Scientist: How does a small helical protein grip a site where oily side chains sit among charged groups and loops with backbone to hydrogen-bond? The target is a C-type lectin domain-containing protein from Cypriniformes, and the binder is a 63-residue minibinder with two helices.

Target sequence: MAMLRGFLLLFIIFSMGNAGADLAKTCPVGWTNFGFRCYKFISQPANWITAERNCQSLGANLASVRNKLEKNFLLSLLPSSSTRSWVGAHDGVQDGQWMWSDGTAFLYTNWCPGEPNNSQTENCLEINFSPNRCWNNAPCSILKSSLCVKDLCSHPAPQLL

Starting binder: HMSIEEILQRMMNMLRPMYETLVKEMNENDDDDDDDDDDELEKMMMFIIKLQEILSTMLKQLQ

The two are predicted to dock like this:
Amino acid sequence: MAMLRGFLLLFIIFSMGNAGADLAKTCPVGWTNFGFRCYKFISQPANWITAERNCQSLGANLASVRNKLEKNFLLSLLPSSSTRSWVGAHDGVQDGQWMWSDGTAFLYTNWCPGEPNNSQTENCLEINFSPNRCWNNAPCSILKSSLCVKDLCSHPAPQLL
Amino acid sequence: HMSIEEILQRMMNMLRPMYETLVKEMNENDDDDDDDDDDELEKMMMFIIKLQEILSTMLKQLQ
Repeated sequence: MAMLRGFLLLFIIFSMGNAGADLAKTCPVGWTNFGFRCYKFISQPANWITAERNCQSLGANLASVRNKLEKNFLLSLLPSSSTRSWVGAHDGVQDGQWMWSDGTAFLYTNWCPGEPNNSQTENCLEINFSPNRCWNNAPCSILKSSLCVKDLCSHPAPQLL
Repeated sequence: HMSIEEILQRMMNMLRPMYETLVKEMNENDDDDDDDDDDELEKMMMFIIKLQEILSTMLKQLQ
């Protein structure tokens, strides 16, 4: 399929014709760019809600995962294949109804075989579980490292106070 | 008369909606059994990510 060539032509046309009002940004020091988002690994262990609040204090959320490329990228940020980390999914509002804290639709999944289990007591999502490096639901109170995400496209000025 | 920085910023702004469209297409194709279509979508997404990385690096050098 000549889809790649057509995509290149669309890119050239869009670059020449469309004007975005927002300035393109780079990720801050200490954050890693992948696609159009910035990510940061937080090694300090915290329970899920504390981890989410910490990401929010940095202008971010716990990371959402939208596809296999993002899943693999997040795993590459972890220091080892045994480092289990919080990401932004939970079903704490209604059991079995998973949501990303950043508002991303919960469509892509990478559950380990047999997960989610113990659904009424394990309402938060950890990645890098088991030898398959897949997803597990876990008690939200467990202290884990975490991953933050924020959009690369920023506000012109953070004058929210 | 656009500067090189403005040109790169406009290119970056154009790449984002292209990438987000592919993310949506990949999620809608999860119900298909044709893995070849998913591989082509992944290749295009990686191409856009690589272009974005190049443009971001050039912008960083100009700033």

Colleague: It has to cover the oily groups without leaving polar ones unpartnered. All the structures and outcomes here are computed predictions, judged at the interface, rather than measurements.

Scientist: The first step changes the binder's Q to L at position 9 and R to K at position 16. In helix 1, Q9 rests on target L23 and A24, while R16 lies against target F36 and forms a salt bridge with D151. Is this an upgrade?

Colleague: No, it's predicted to be a sideways move, so the starting design remains the current lead. Both new residues keep the packing, but the salt bridge goes, which suggests it contributes little.

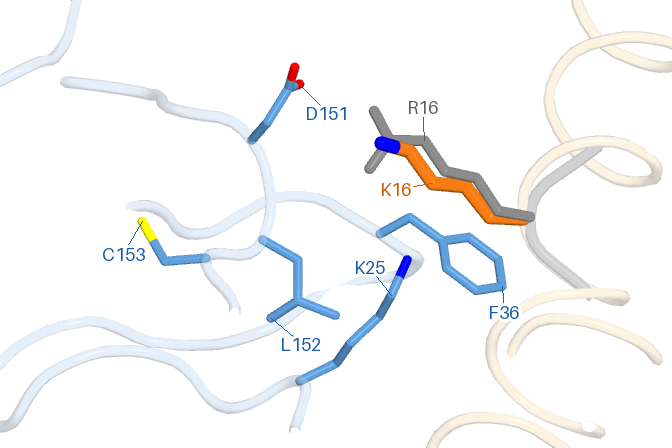
R to K at position 16, with the old side chain gray, the new one orange and target residues, including F36 and D151, blue. Each close-up shows one of several predicted models, with close polar atoms joined by dashes; some don't hold up in repeat predictions, and the text doesn't count them.

Scientist: Binder Y19 also lies against target F36. Would Y to M at position 19 leave binding unaffected?

Colleague: No, predicted binding drops sharply. The binder has no reliable placement, perhaps because a flexible methionine can't replace a flat ring against that phenylalanine.

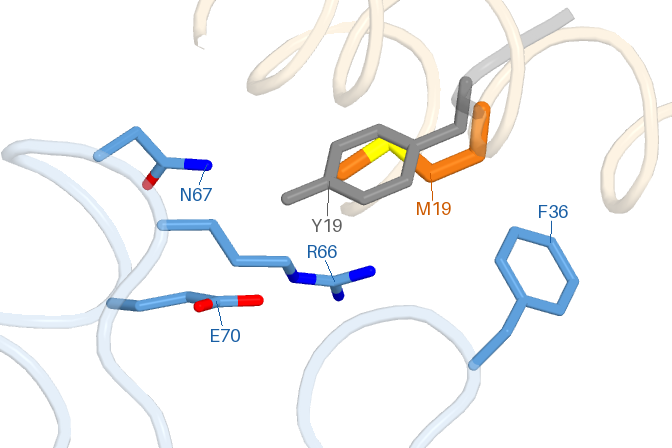
Y to M at position 19, near target F36, N67 and E70.

Scientist: Take N to S at position 13 with N to H at position 27. Binder N13 hydrogen-bonds to the backbone of target D22, and N27 touches target L107. Does this variant gain or lose affinity?

Colleague: It loses predicted affinity. S13 only grazes target G20, while H27 keeps target L107 and bonds to the backbone of R66. The binder shifts, bringing its R10 and M11 onto target M16 and its F47 onto target R5. Losing the asparagine's hydrogen bond may be the cost, though the mutations aren't separated.

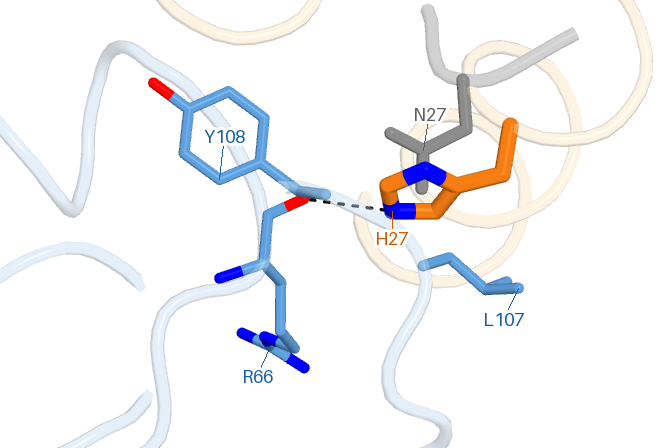
N to H at position 27, near target R66, L107 and Y108.

Scientist: In helix 2, I49 sits on target F34 and G35, and S56 skims target T26. What's the verdict on I to H at position 49 with S to Q at position 56: tighter, looser or the same?

Colleague: Looser, as modelled, with no dependable pose. A polar ring may suit that oily patch less than isoleucine does, but either mutation could contribute.

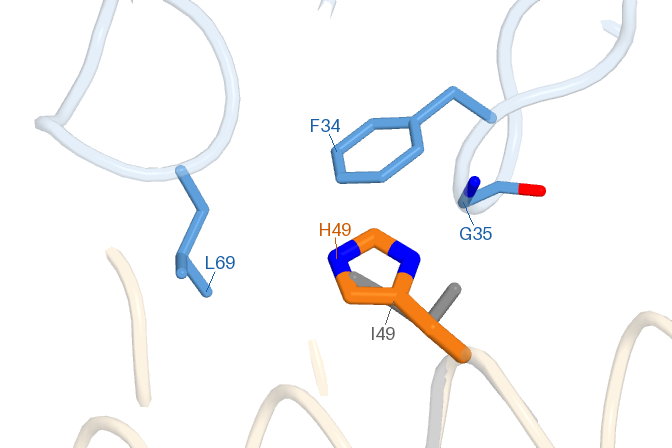
I to H at position 49, laid onto the earlier pose beside target F34, G35 and L69.

Scientist: Binder R10 brushes target N18 and A19, and binder M11 has no steady contact. Is R to L at position 10 with M to N at position 11 an upgrade?

Colleague: No, it's a large predicted downgrade, and the binder's placement is uncertain. The contacts don't explain it. Asparagine is a poor helix former, so it might unsettle helix 1.

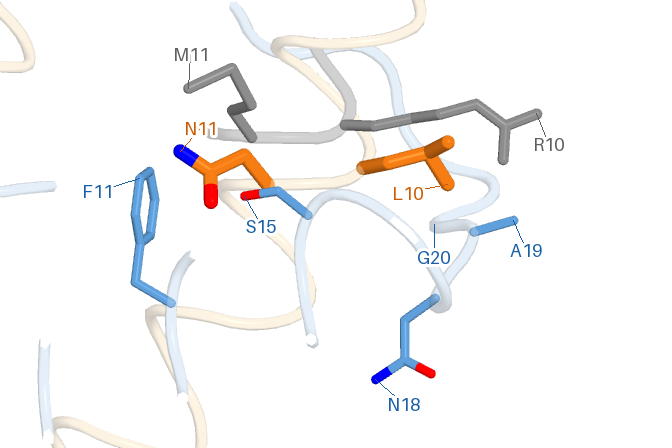
R to L at position 10 and M to N at position 11, laid onto the earlier pose near target F11, N18 and A19.

Scientist: Binder Q52 covers target G35 and F36, bonding to N33 and the G35 backbone, while binder R16 meets target F36 and D151. Would R to W at position 16 with Q to R at position 52 leave binding unaffected?

Colleague: No, binding is expected to fall steeply, and no convincing complex emerges. Two larger side chains may crowd target F36.

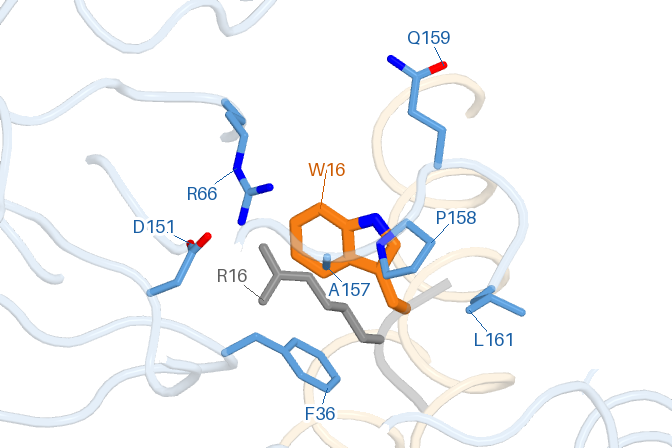
R to W at position 16, near target F36, R66 and D151.

Scientist: At the binder's far end, K60 and Q63 just reach target T26. Does K to L at position 60 with Q to F at position 63 gain or lose affinity?

Colleague: It loses affinity in the prediction, so the starting design is still the current lead. There's no trustworthy pose, and such light contacts offer no clear reason.

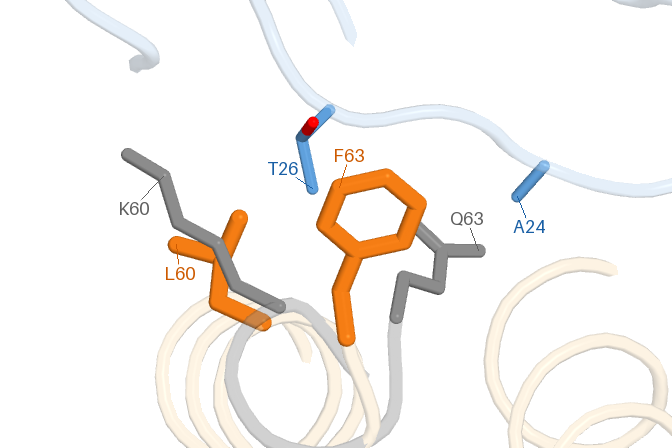
K to L at position 60 and Q to F at position 63, near target A24 and T26.

Scientist: Binder M14 leans on target F14 and N18. Your verdict on M to I at position 14?

Colleague: Tighter, by prediction, and it becomes the current lead. I14 rests on target I12 and M16 instead, while binder Y19 gains target G35 and binder M26 gains target N67. The compact, branched side chain may fit this oily target helix better.

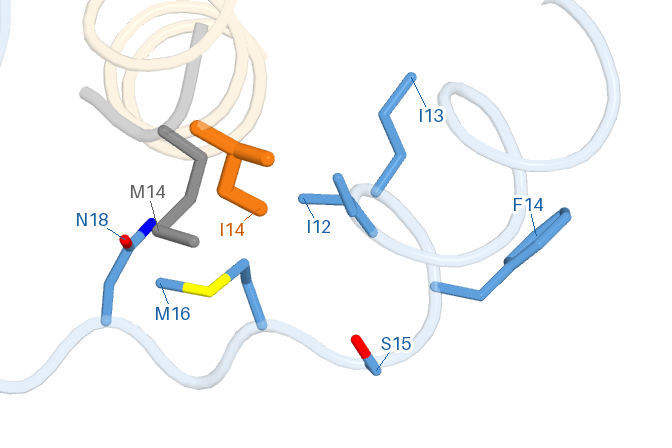
M to I at position 14, near target I12, F14, M16 and N18.

Scientist: Binder Q52 now bonds to target N33 and touches F36, while binder L55 has no lasting contact. Is Q to E at position 52 with L to V at position 55 an upgrade?

Colleague: Yes, it's a predicted upgrade, and both carry forward. E52 keeps the bond to target N33, and both packs against G35 and F36 and bonds to their backbone. V55 stays out of steady contact, and binder R10 gains a bond to the backbone of target M16. A carboxylate suits backbone NH groups, a plausible reason, although V55 could help indirectly.

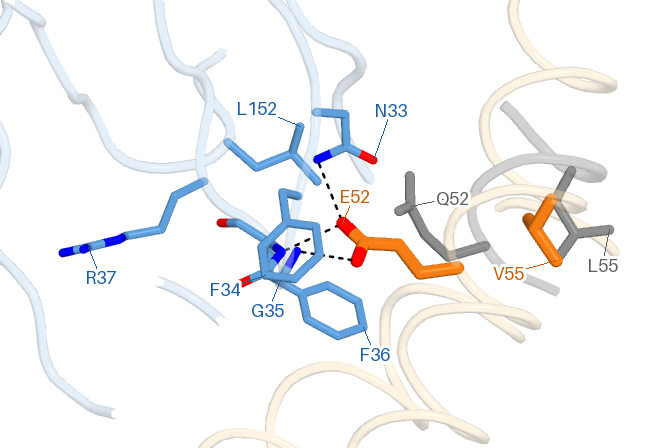
Q to E at position 52 and L to V at position 55, near target N33, G35 and F36.

Scientist: Binder E20 forms a salt bridge with target R66. Binder E42 forms one with target K68 and touches L69. Would E to Q at positions 20 and 42 leave binding unaffected?

Colleague: No, computed binding drops a long way. Q20 still hydrogen-bonds to target R66, but Q42 hardly reaches K68 and L69. Since the shapes are so similar, lost charge attraction is the likely cause, at one site or both.

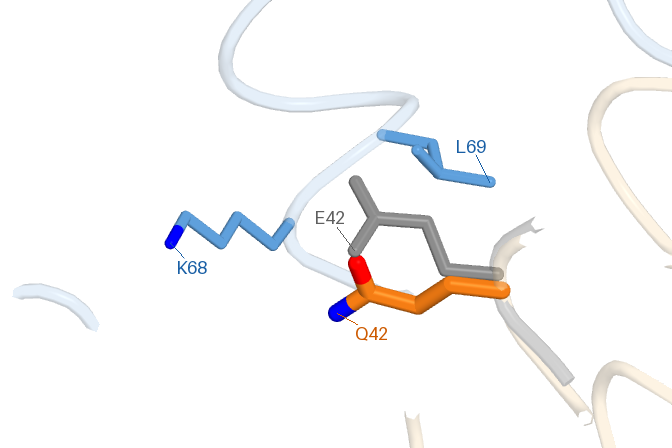
E to Q at position 42, near target K68 and L69.

Scientist: Binder Y19 now covers target G35 and F36. Tell me whether Y to L at position 19 gains or loses affinity.

Colleague: It loses a great deal of predicted affinity and has no reliable pose. Leucine fares like methionine, suggesting that oiliness can't substitute for tyrosine's ring, its hydroxyl or both.

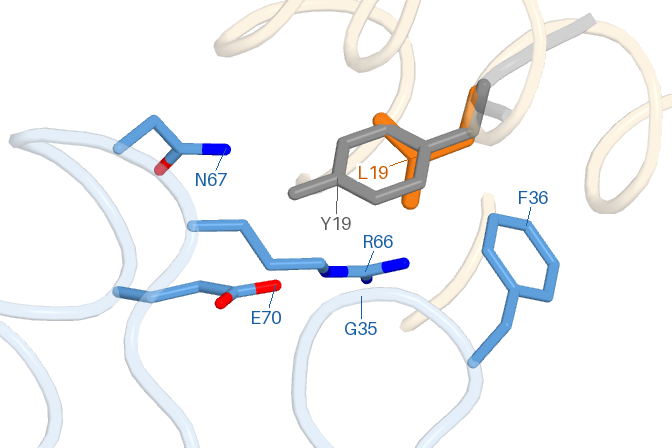
Y to L at position 19, laid onto the earlier pose beside target G35, F36, N67 and E70.

Scientist: In the current lead, R16 touches target F36 without a salt bridge. What's the verdict on R to K at position 16 alone?

Colleague: About the same predicted binding, so arginine stays. K16 keeps that contact, while binder N13 gains a bond to the backbone of target G20 and binder M44 meets target L8. Either residue's long carbon stem can probably cover the ring.

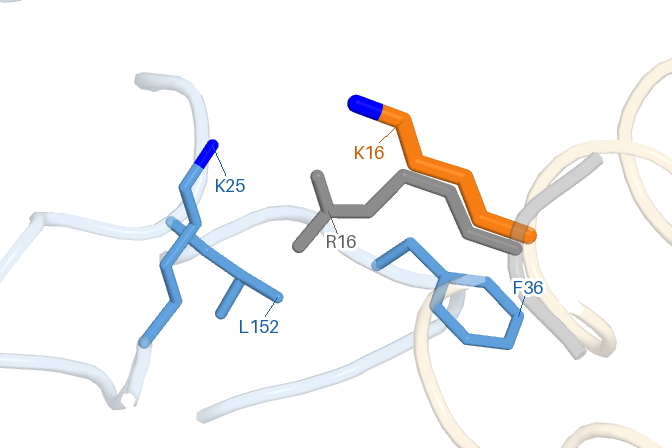
R to K at position 16, near target K25, F36 and L152.

Scientist: Binder I7 rests against target M16. Is I to A at position 7 an upgrade?

Colleague: No, it's modelled as a sideways move and isn't kept. Alanine scarcely reaches M16, so this contact seems dispensable.

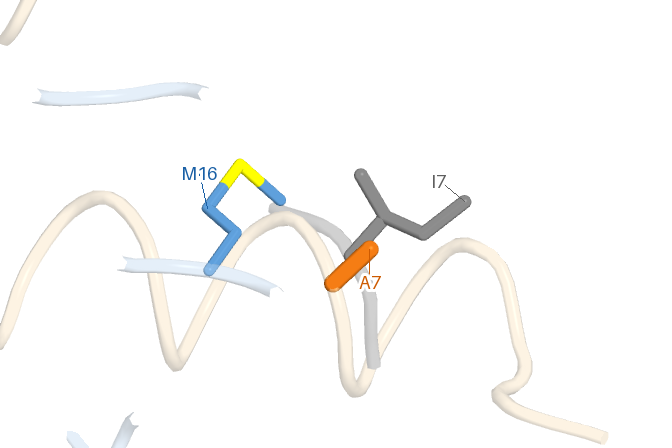
I to A at position 7, beside target M16.

Scientist: Binder L15 contacts target I12 and F36, sharing the latter with binder R16. Would L to I at position 15 with R to K at position 16 leave binding unaffected?

Colleague: No, predicted binding drops. Both keep their partners and binder N13 again gains the backbone bond to target G20, so the contacts don't explain it. Because lysine alone is about neutral, suspicion falls on isoleucine, whose branch near the backbone may fit less well.

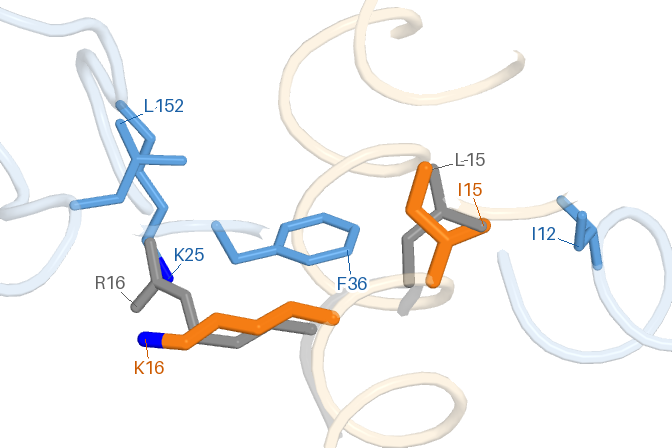
L to I at position 15 and R to K at position 16, near target I12 and F36.

Scientist: With binder L15 still on target I12 and F36, and binder N27 on target L107, does L to H at position 15 plus N to I at position 27 gain or lose affinity?

Colleague: It loses heavily in the prediction, with no settled placement. Putting polar histidine between oily groups is a plausible cost, though position 27 may share the blame.

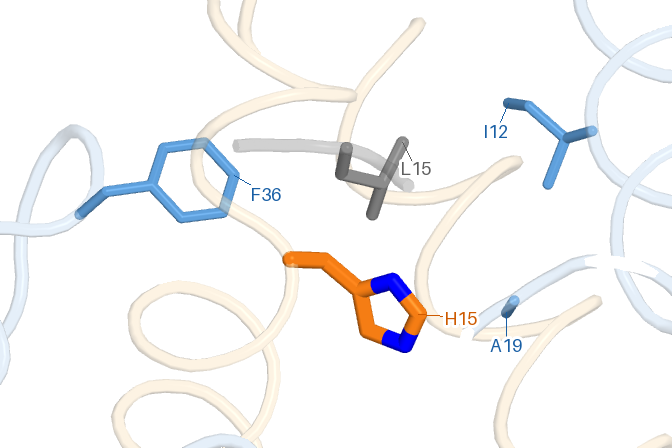
L to H at position 15, laid onto the earlier pose beside target I12, A19 and F36.

Scientist: Binder V23 lies on target R66, and binder S56 grazes target T26 and N33. Give a verdict on V to I at position 23 with S to V at position 56.

Colleague: Tighter, as computed, making this the current lead. Both retain their contacts, but binder Y19 gains hydrogen bonds to target N67 and E70, while binder L59 leaves target T26. The added bulk may reseat the helices so that the tyrosine hydroxyl finds partners.

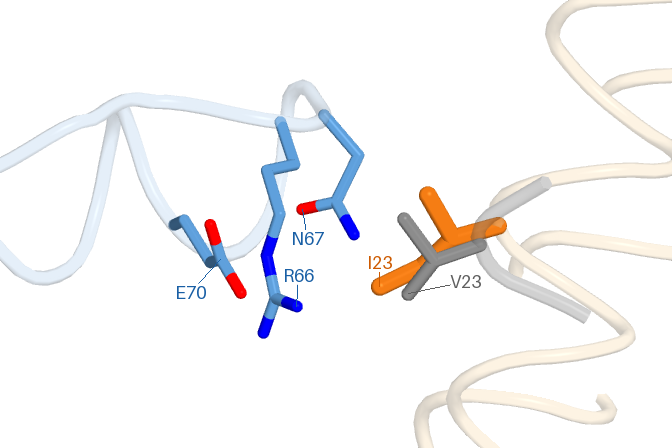
V to I at position 23, near target R66, N67 and E70.

Scientist: Binder N27 still touches target L107, and V56 only brushes target T26 and N33. Is N to H at position 27 with V to Q at position 56 an upgrade?

Colleague: Yes, it's a predicted upgrade, and both are kept. H27 covers target L107 and Y108 and bonds to the R66 backbone. Q56 lies along target T26 and N33 and bonds to the K25 backbone. Binder E5 also meets target A24, while binder Q9 and N13 bond to the target's K25 backbone and D22, respectively. Both new residues probably help by combining reach with hydrogen bonding. Each appears in an earlier losing pair, so the partner mutation or the surrounding sequence seems to matter.

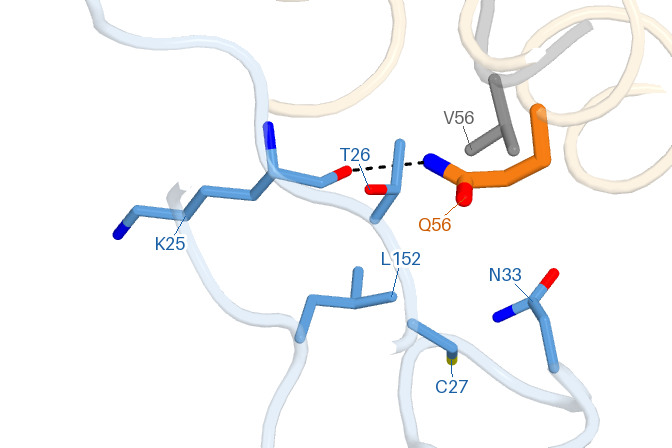
V to Q at position 56, near target K25, T26 and N33.

Scientist: Which design is best overall?

Colleague: This one, with far better predicted binding than the start. It carries I14, I23, H27, E52, V55 and Q56.

Final binder: HMSIEEILQRMMNILRPMYETLIKEMHENDDDDDDDDDDELEKMMMFIIKLEEIVQTMLKQLQ

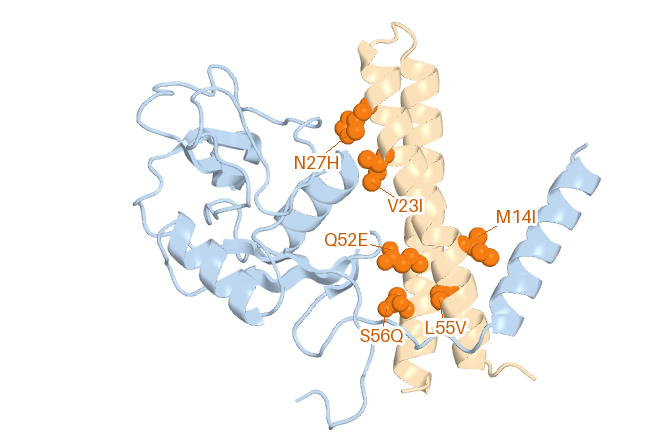
The final complex, with the target pale blue, the binder pale orange and side chains that differ from the start as orange spheres.

Scientist: So what does this target want from a binder?

Colleague: The predictions favor surrounding target F36 with binder M12, L15, Y19, I48 and the stem of arginine or lysine at 16. Oily binder residues extend that patch, with I14 on the target's hydrophobic helix, I49 on its F34, and M45 and M46 on its L69.

They also favor polar groups that reach the target's backbone, at binder H27, E52 and Q56, along with acids at 20 and 42 near target R66 and K68, and isoleucine at 23 against R66. These come from paired mutations, so individual credit is uncertain.

They disfavor swapping binder Y19 for an aliphatic residue or neutralizing 20 and 42 together. With less certainty, they argue against histidine at 15 or 49, isoleucine at 15, and enlarging 16 and 52 together. Even lightly engaged pairs, 10 with 11 and 60 with 63, aren't safe to change freely.